Designing an antibody Fv against the endonuclease VapC

The target is the tRNA(fMet)-specific endonuclease VapC from Granulicella aggregans.

Target sequence: MIQQRQYMLDTNMASYIIKGTHPNVSSRLTQVPMDQLLISAVTEGELIYGLERKPNATALRRLVESFLQIVTVLPWDSVVARVYGTVRANLETQGTPMGNLDTMIGAHSLAVGAVVVTHDKAFRHIFGLQLEDWTV

Starting heavy (HC) and light (LC) chains, each numbered sequentially: VH: QVQLQESGPGLVKPSETLSLTCTVSGGSINSGSSSWVRQPPGKGLEWIGYIYHGVDTNYNPSLKSRLTISVDMSKSQFSLTLSSATAADTAVYYCARRYNSRKIPRRWYWGQGTLVTVSS VL: DIVMTQSPLSLPVTPGEPASISCRSSQSLSENSPLLQLAWYLQKPGQSPQLLIYLVKRRDSGVPDRFSGSGSGTDFTLKISRVEAEDVGVYYCMQSEDHPYTFGQGTRLEIK

Structure prediction before any mutation:
């Protein structure tokens, strides 16, 4: 009753929304209140990096800027960092490592109690993390 | 509670610089976007520009050559300067912010507006 | 610049009746984006503008559900299912899809 569902998009999912390339993702997005839609500052950084690699893509820049003004961007702070240390160590012990940035995003989602929204099944290896794939 | 308050001179002489400051309380100024909008007396709204995260600016092209929007994080303020003022710049000026933080509701927060008259 | 054209410019309404305001853009706004940047503002007499609707159809926090938005491409609509006295003011649509961001001319809603 008190708990509102919170959704943290991984970087690929954010890109799908920005580019409008996946009807299922777009449809699901329209059903979610915007204050429940999160991205990590790590994802913000990756989106900005993509823009800086493509300085002539002015239409894409406008779409990314509009997206970043609409979604809730959460800082990756010391609380998240402690969760990340545990998550990374556990993944290494299990023999199921992830890329560094994806691990940071997964730990962020876990730390804030959000459902991570991703198509990447590697996130399933993070203990306690709830996961949804809006592409299906 | 996020609150915005415009301040600056109500009268500016032609060819001088119009300067306004928006003071923000109840929220971080380096999160989200900081915008200026103006409304000439009896007319509609005109977007002036914004600054996002204190560094990324977008200006209305019709004003771009005369316009600067800046942030002073230590004072929790963002500012507008518009050089070479003319009578066409007479308007009520509004500051506005939108946040993308979970701690502050995602909505636009507007100041009350301040009239600036450009006249000899 | 994208020109936003509102209709009607003046809208007298009897309390309790529905109202509808049209906004047309001079060029198609992004049709494939689920985050199409079309907003509606209300400026009550003597007040600053306040956001009603963003992303075409999403109500801002605290906005009554008698307000609804719809549209795509070049044609957008704000509807008020039952007009109340507090709804008096000037309504503006705004696009923020392309720079410069632009407002419609405004629709003055008045009680008849």
């Amino acid at each position: 009753m008190i708990q509102q569902r919170q959704y943290m998009l991984d970087t690929n999912m954010a890109s799908y929304i920005i580019k409008g390339t996946h009807p299922n993702v777009s449809s699901r997005l329209t059903q979610v209140p915007m204050d429940q839609l999160l991205i990590s500052a790590v994802t913000e950084g990756e989106l900005i990096y993509g823009l800086e690699r493509k300085p002539n893509a002015t239409a894409l820049r406008r779409l990314v800027e509009s997206f970043l003004q609409i979604v809730t961007v959460l800082p990756w702070d010391s609380v998240v960092a402690r969760v990340y240390g545990t998550v990374r160590a556990n993944l290494e012990t299990q023999g199921t490592p992830m890329g560094n940035l994806d691990t940071m995003i997964g730990a962020h989602s876990l730390a804030v109690g959000a459902v991570v929204v991703t198509h990447d099944k590697a996130f399933r290896h993070i203990f306690g993390l709830q996961l949804e794939d809006w592409t299906v | 509670q996020v609150q915005l308050q415009e301040s600056g001179p109500g009268l500016v002489k032609p060819s001088e610089t119009l300067s306004l400051t928006c003071t923000v309380s109840g929220g971080s100024i380096n999160s989200g976007s900081s915008s200026w909008v103006r409304q000439p007396p009896g007319k509609g709204l005109e977007w002036i520009g914004y600054i996002y995260h204190g560094v990324d600016t977008n200006y209305n092209p019709s004003l771009k050559s005369r316009l600067t929007i800046s942030v002073d994080m230590s004072k929790s303020q963002f500012s507008l300067t518009l050089s070479s003022a003319t009578a066409a710049d007479t308007a009520v000026y509004y500051c506005a912010r939108r946040y993308n933080s979970r701690k502050i509701p995602r909505r636009w927060y507007w100041g009350q507006g301040t009239l600036v008259t450009v006249s000899s | 610049d994208i020109v936003m054209t509102q209709s009607p410019l003046s809208l007298p309404v009897t309390p309790g009746e529905p109202a509808s305001i049209s906004c047309r853009s001079s060029q198609s706004l992004s049709e494939n984006s689920p985050l199409l940047q079309l907003a509606w503002y209300l400026q009550k007499p003597g007040q600053s503008p306040q956001l009603l609707i963003y992303l075409v159809k999403r109500r801002d926090s605290g906005v009554p559900d008698r307000f609804s938005g719809s549209g795509s491409g070049t044609d957008f609509t704000l509807k008020i299912s039952r007009v109340e006295a507090e709804d008096v003011g000037v309504y503006y649509c705004m696009q923020s899809e392309d720079h410069p961001y632009t407002f419609g001319q405004g629709t003055r809603l008045e009680i008849k």

All structures and binding outcomes here are computed predictions, not measurements.

Round 1 tries HC N100R + LC N32A + LC L35F, and predicted affinity falls sharply. In the starting design, HC Asn100 in CDR-H3 hydrogen-bonds to the target backbone at Leu68 and Val73, while LC Leu35 in CDR-L1 rests against target Ile17, Leu29 and Phe67. Larger side chains may crowd either site, but the variant has no reliable pose to confirm this.

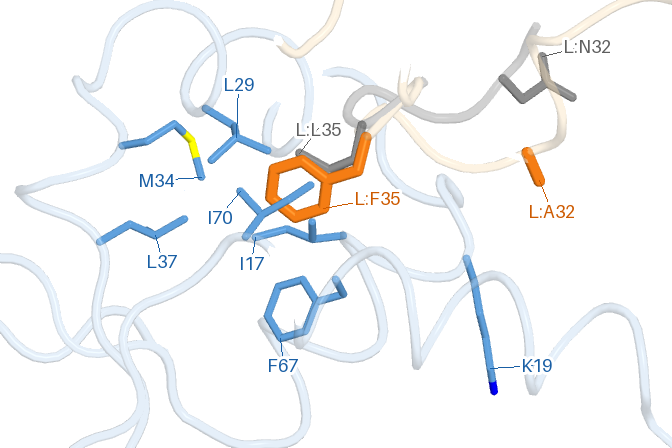
LC L35F and N32A near target Ile17, Leu29 and Phe67, with old side chains gray, new ones orange and target residues blue. The close-ups each come from a single predicted structure, whose polar contacts are dashed; the text goes by what most predictions agree on, which may be fewer bonds.

Round 2, HC S101T + LC P34G + LC L35G, underperforms badly in silico and finds no settled placement. LC Pro34 lies against target Ser26 and Leu29, next to LC Leu35. Two glycines would remove this nonpolar surface and probably loosen the loop.

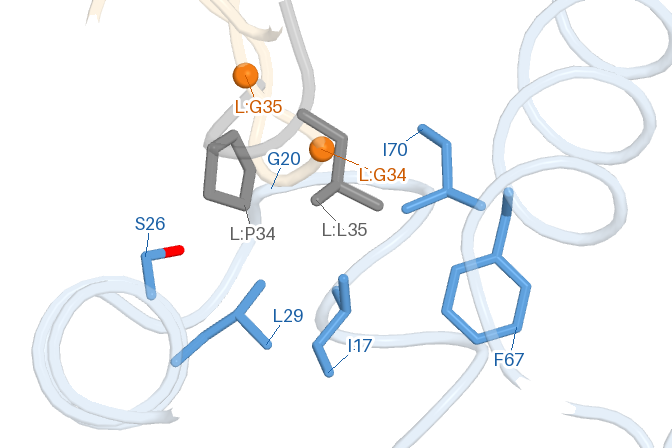
LC P34G and L35G, overlaid on the earlier pose, near target Ile17, Ser26, Leu29 and Phe67.

With HC G32K + HC H53Y + LC Y101F in round 3, the modelled interaction gets stronger. HC Gly32 in CDR-H1 had no steady contact, but lysine reaches past target Gln69 to hydrogen-bond with the backbone of Leu68 and Val71. Carbonyls exposed at a helix end suit such a positive donor. HC Tyr53 keeps histidine's bond to target Glu44 and adds packing, while LC Phe101 makes no steady contact. These gains apparently outweigh lost CDR-H3 contacts with target Val73 and Leu74, and all three edits enter the current lead.

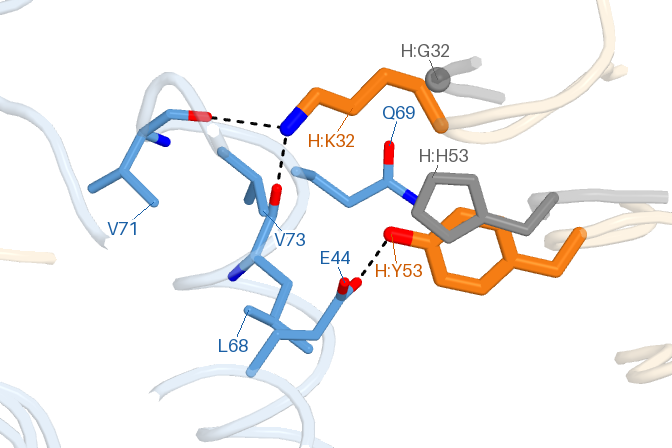
HC G32K and H53Y near target Glu44, Leu68, Gln69 and Val71.

Round 4's HC N100E + HC R107F + LC H99Q is far less likely to bind, by the model, and its placement is uncertain. In the current lead, HC Asn100 and HC Arg107 both hydrogen-bond to the backbone of target Ile70. Neither new side chain can donate to a carbonyl, a plausible reason for the loss.

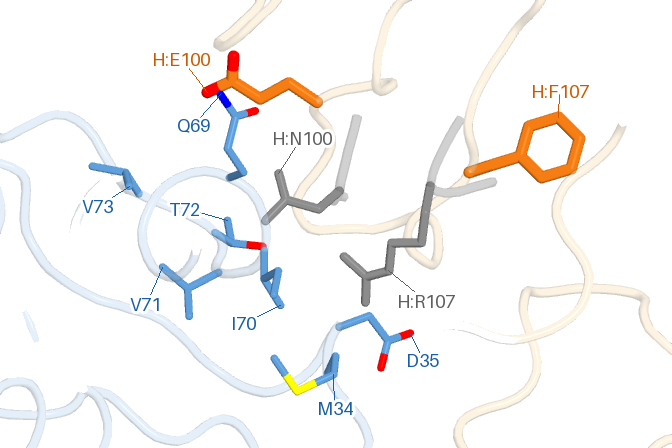
HC N100E and R107F, overlaid on the earlier pose, near target Met34, Ile70 and Val71.

In round 5, HC R98H + HC N100V + LC L55I weakens the modelled interaction greatly, leaving no dependable pose. Valine cannot replace the side-chain hydrogen bonds of HC Asn100. The other edits may disturb the fit of HC Arg98 against target Gln69 and of LC Leu55 against target Ile70.

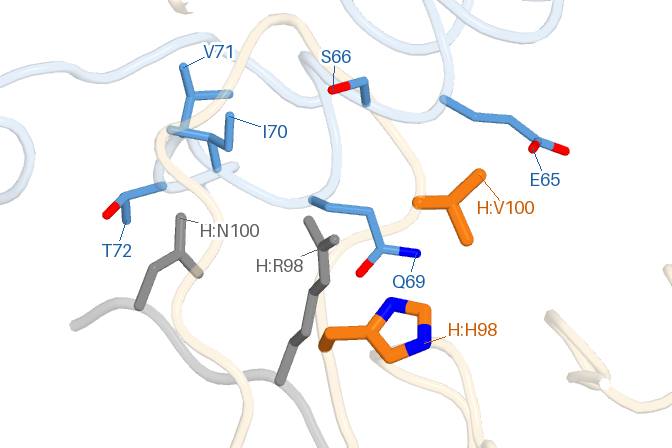
HC N100V and R98H, overlaid on the earlier pose, near target Gln69, Ile70 and Val71.

Round 6 makes HC K32R + HC R107I + LC L36I, and predicted affinity drops steeply. HC Arg32 forms a salt bridge with target Glu44 but gives up lysine's backbone bonds. HC Ile107 loses arginine's contacts with target Met34 and Ile70, and LC position 36 stays out of contact. The salt bridge seems a poor trade for these anchors.

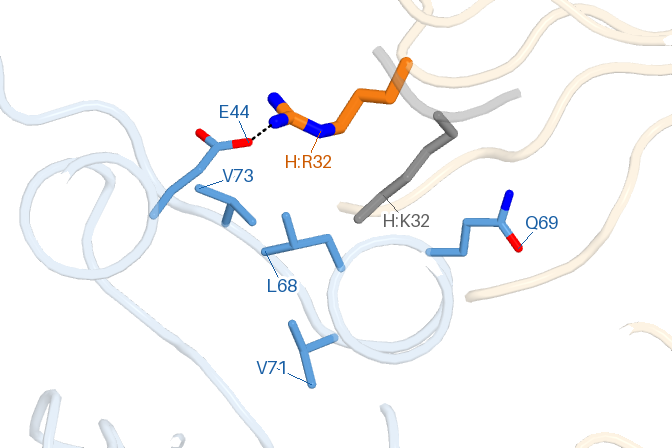
HC K32R near target Glu44, Leu68, Val71 and Val73.

HC N100L + LC L55F + LC S96A, in round 7, greatly underperforms the current lead in silico. Leucine removes the amide at HC position 100, and phenylalanine may be too bulky beside target Ile70. Without a trustworthy pose, these remain guesses.

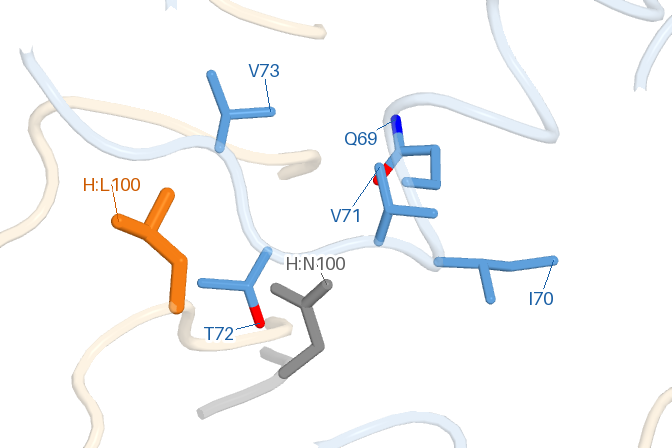
HC N100L, overlaid on the earlier pose, near target Ile70, Val71 and Thr72.

Round 8 introduces HC Y52W + LC N32D + LC D98E, and predicted affinity rises. HC Tyr52 in CDR-H2 lay against target Glu65 and Gln69, whereas tryptophan's broader ring covers the nonpolar Ile48, Leu51 and Leu68 as well as Glu65. HC Asp56 also loses an unfavorable approach to target Glu65. Neither new LC residue touches the target steadily, so tryptophan is the likeliest contributor, though it is not tested alone. All three edits join the current lead.

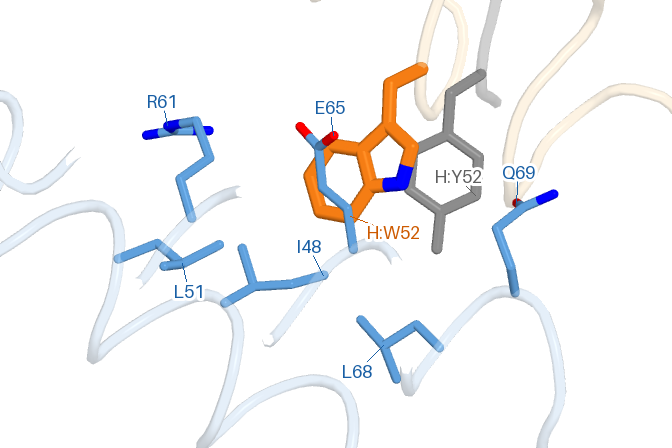
HC Y52W near target Ile48, Leu51, Glu65 and Leu68.

The modelled interaction gets much weaker in round 9, with HC S31R + HC S33Y + LC R58W. LC Arg58 in CDR-L2 bonded to the backbone of target Leu29 and Val32, but tryptophan only leans on target Thr30. HC Arg31 finds no partner, and HC Tyr33 packs against target Glu65 and Gln69. HC Lys32 between them loses its backbone bonds, so added packing appears not to repay the lost polar contacts.

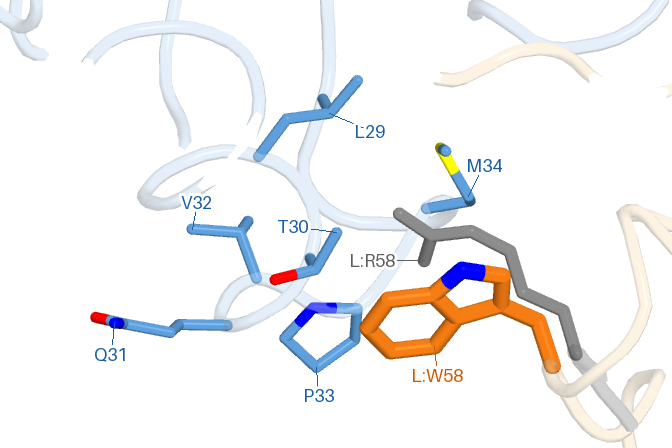
LC R58W near target Leu29, Thr30, Val32 and Met34.

Round 10 tests HC D56S + LC R58Y + LC E97D, which the model finds much less likely to bind and cannot place with confidence. Serine forfeits the salt bridge between HC Asp56 and target Arg61. Tyrosine is unlikely to reproduce both backbone bonds of LC Arg58.

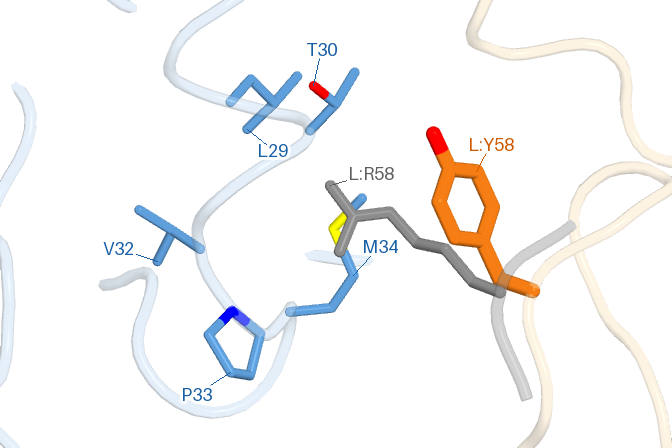
LC R58Y near target Leu29, Val32 and Met34.

For round 11, HC S31L + HC K32T + HC S101D, predicted affinity falls a long way and no clear pose emerges. Both serines only graze the target, so suspicion rests on threonine, which is probably too short to reach the backbone of target Leu68 and Val71.

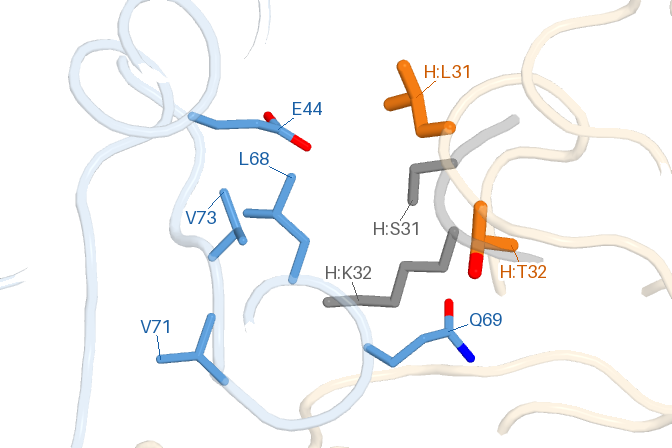
HC K32T and S31L, overlaid on the earlier pose, near target Glu44, Leu68 and Val71.

Round 12 combines HC S33N + HC R106A + LC F101G and underperforms heavily in silico. Alanine loses the hydrogen bonds from HC Arg106 to target Met34, Ile70 and Thr72. Glycine removes the packing that LC Phe101 now makes against target Arg62, and HC Asn33 only brushes target Gln69, where serine made a backbone bond. Any of these losses could matter.

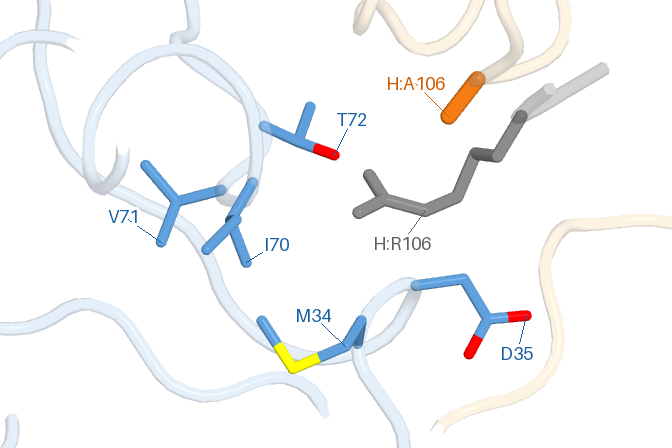
HC R106A near target Met34, Asp35, Ile70 and Thr72.

In round 13, HC W52L + HC N100H + LC L55Q makes the modelled interaction far weaker, with no credible pose. Leucine offers less surface than HC Trp52, and glutamine puts a polar group beside target Ile70. Histidine can donate a hydrogen bond, but its ring may fit poorly where HC Asn100 now meets the backbone of target Gln69.

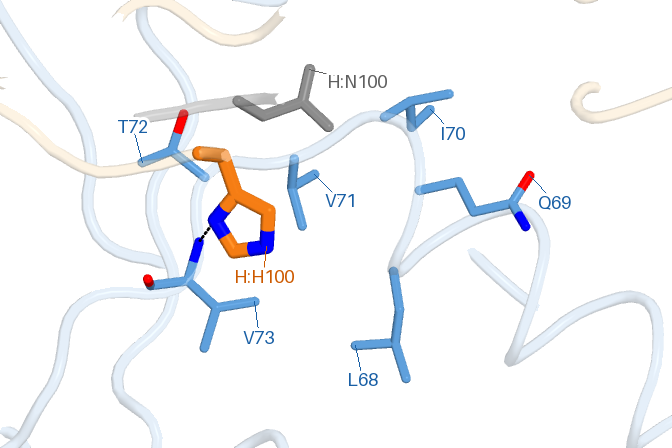
HC N100H near target Gln69, Ile70 and Val71.

Round 14's HC Y50W + HC N100L + LC F101L is less likely to bind, by the model, though the drop is smaller than in round 13. HC Trp50 exchanges tyrosine's hydrogen bonds to target Arg62 and Glu65 for packing on Gln69, and LC Leu101 loses touch with target Arg62. HC Leu100 packs along target Gln69 to Val71, so a nonpolar residue can fit there. However, asparagine's hydrogen bond disappears, as do those of HC Lys32, which may explain the decline.

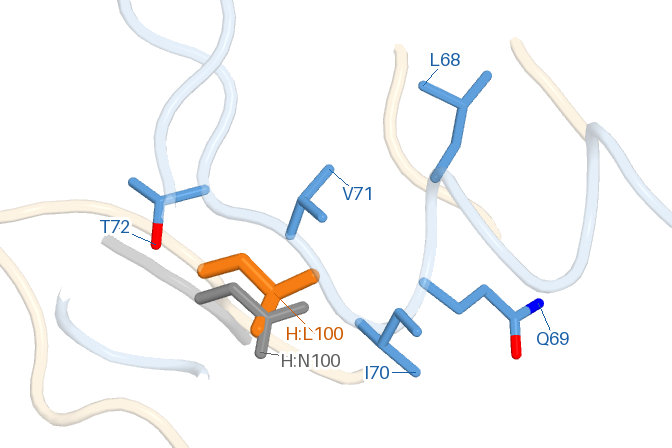
HC N100L near target Gln69, Ile70 and Val71.

The best design overall comes from round 8 and carries HC G32K + Y52W + H53Y and LC N32D + D98E + Y101F. It far outperforms the start in silico, although its predicted interface is only moderately certain.

Final sequences: VH: QVQLQESGPGLVKPSETLSLTCTVSGGSINSKSSSWVRQPPGKGLEWIGYIWYGVDTNYNPSLKSRLTISVDMSKSQFSLTLSSATAADTAVYYCARRYNSRKIPRRWYWGQGTLVTVSS VL: DIVMTQSPLSLPVTPGEPASISCRSSQSLSEDSPLLQLAWYLQKPGQSPQLLIYLVKRRDSGVPDRFSGSGSGTDFTLKISRVEAEDVGVYYCMQSEEHPFTFGQGTRLEIK

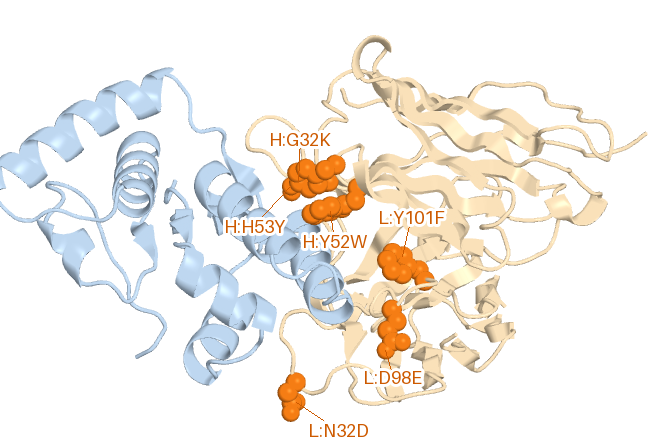
The final complex, with the target pale blue, the binder pale orange and side chains that differ from the start as orange spheres.

The predictions favor a binder that offers hydrogen-bond donors to the target's exposed backbone: HC Lys32, Asn100 and Arg106 along target Leu68 to Val71, and LC Arg58 at target Leu29 and Val32. They favor a broad aromatic ring at HC position 52 over target Ile48, Leu51 and Leu68, and nonpolar LC Pro34, Leu35 and Leu55 against target Leu29, Phe67 and Ile70. The target's charged Glu44, Arg61, Arg62 and Glu65 are met by HC Tyr53, Asp56 and Tyr50, with LC Phe101 against Arg62.

The changes to avoid are trading these hydrogen bonds for bulk and stripping side chains from the packing sites. Even the conservative HC K32R loses the backbone bonds, and every variant replacing HC Asn100 underperforms in silico. Because edits always come in groups, each single-position preference remains an inference.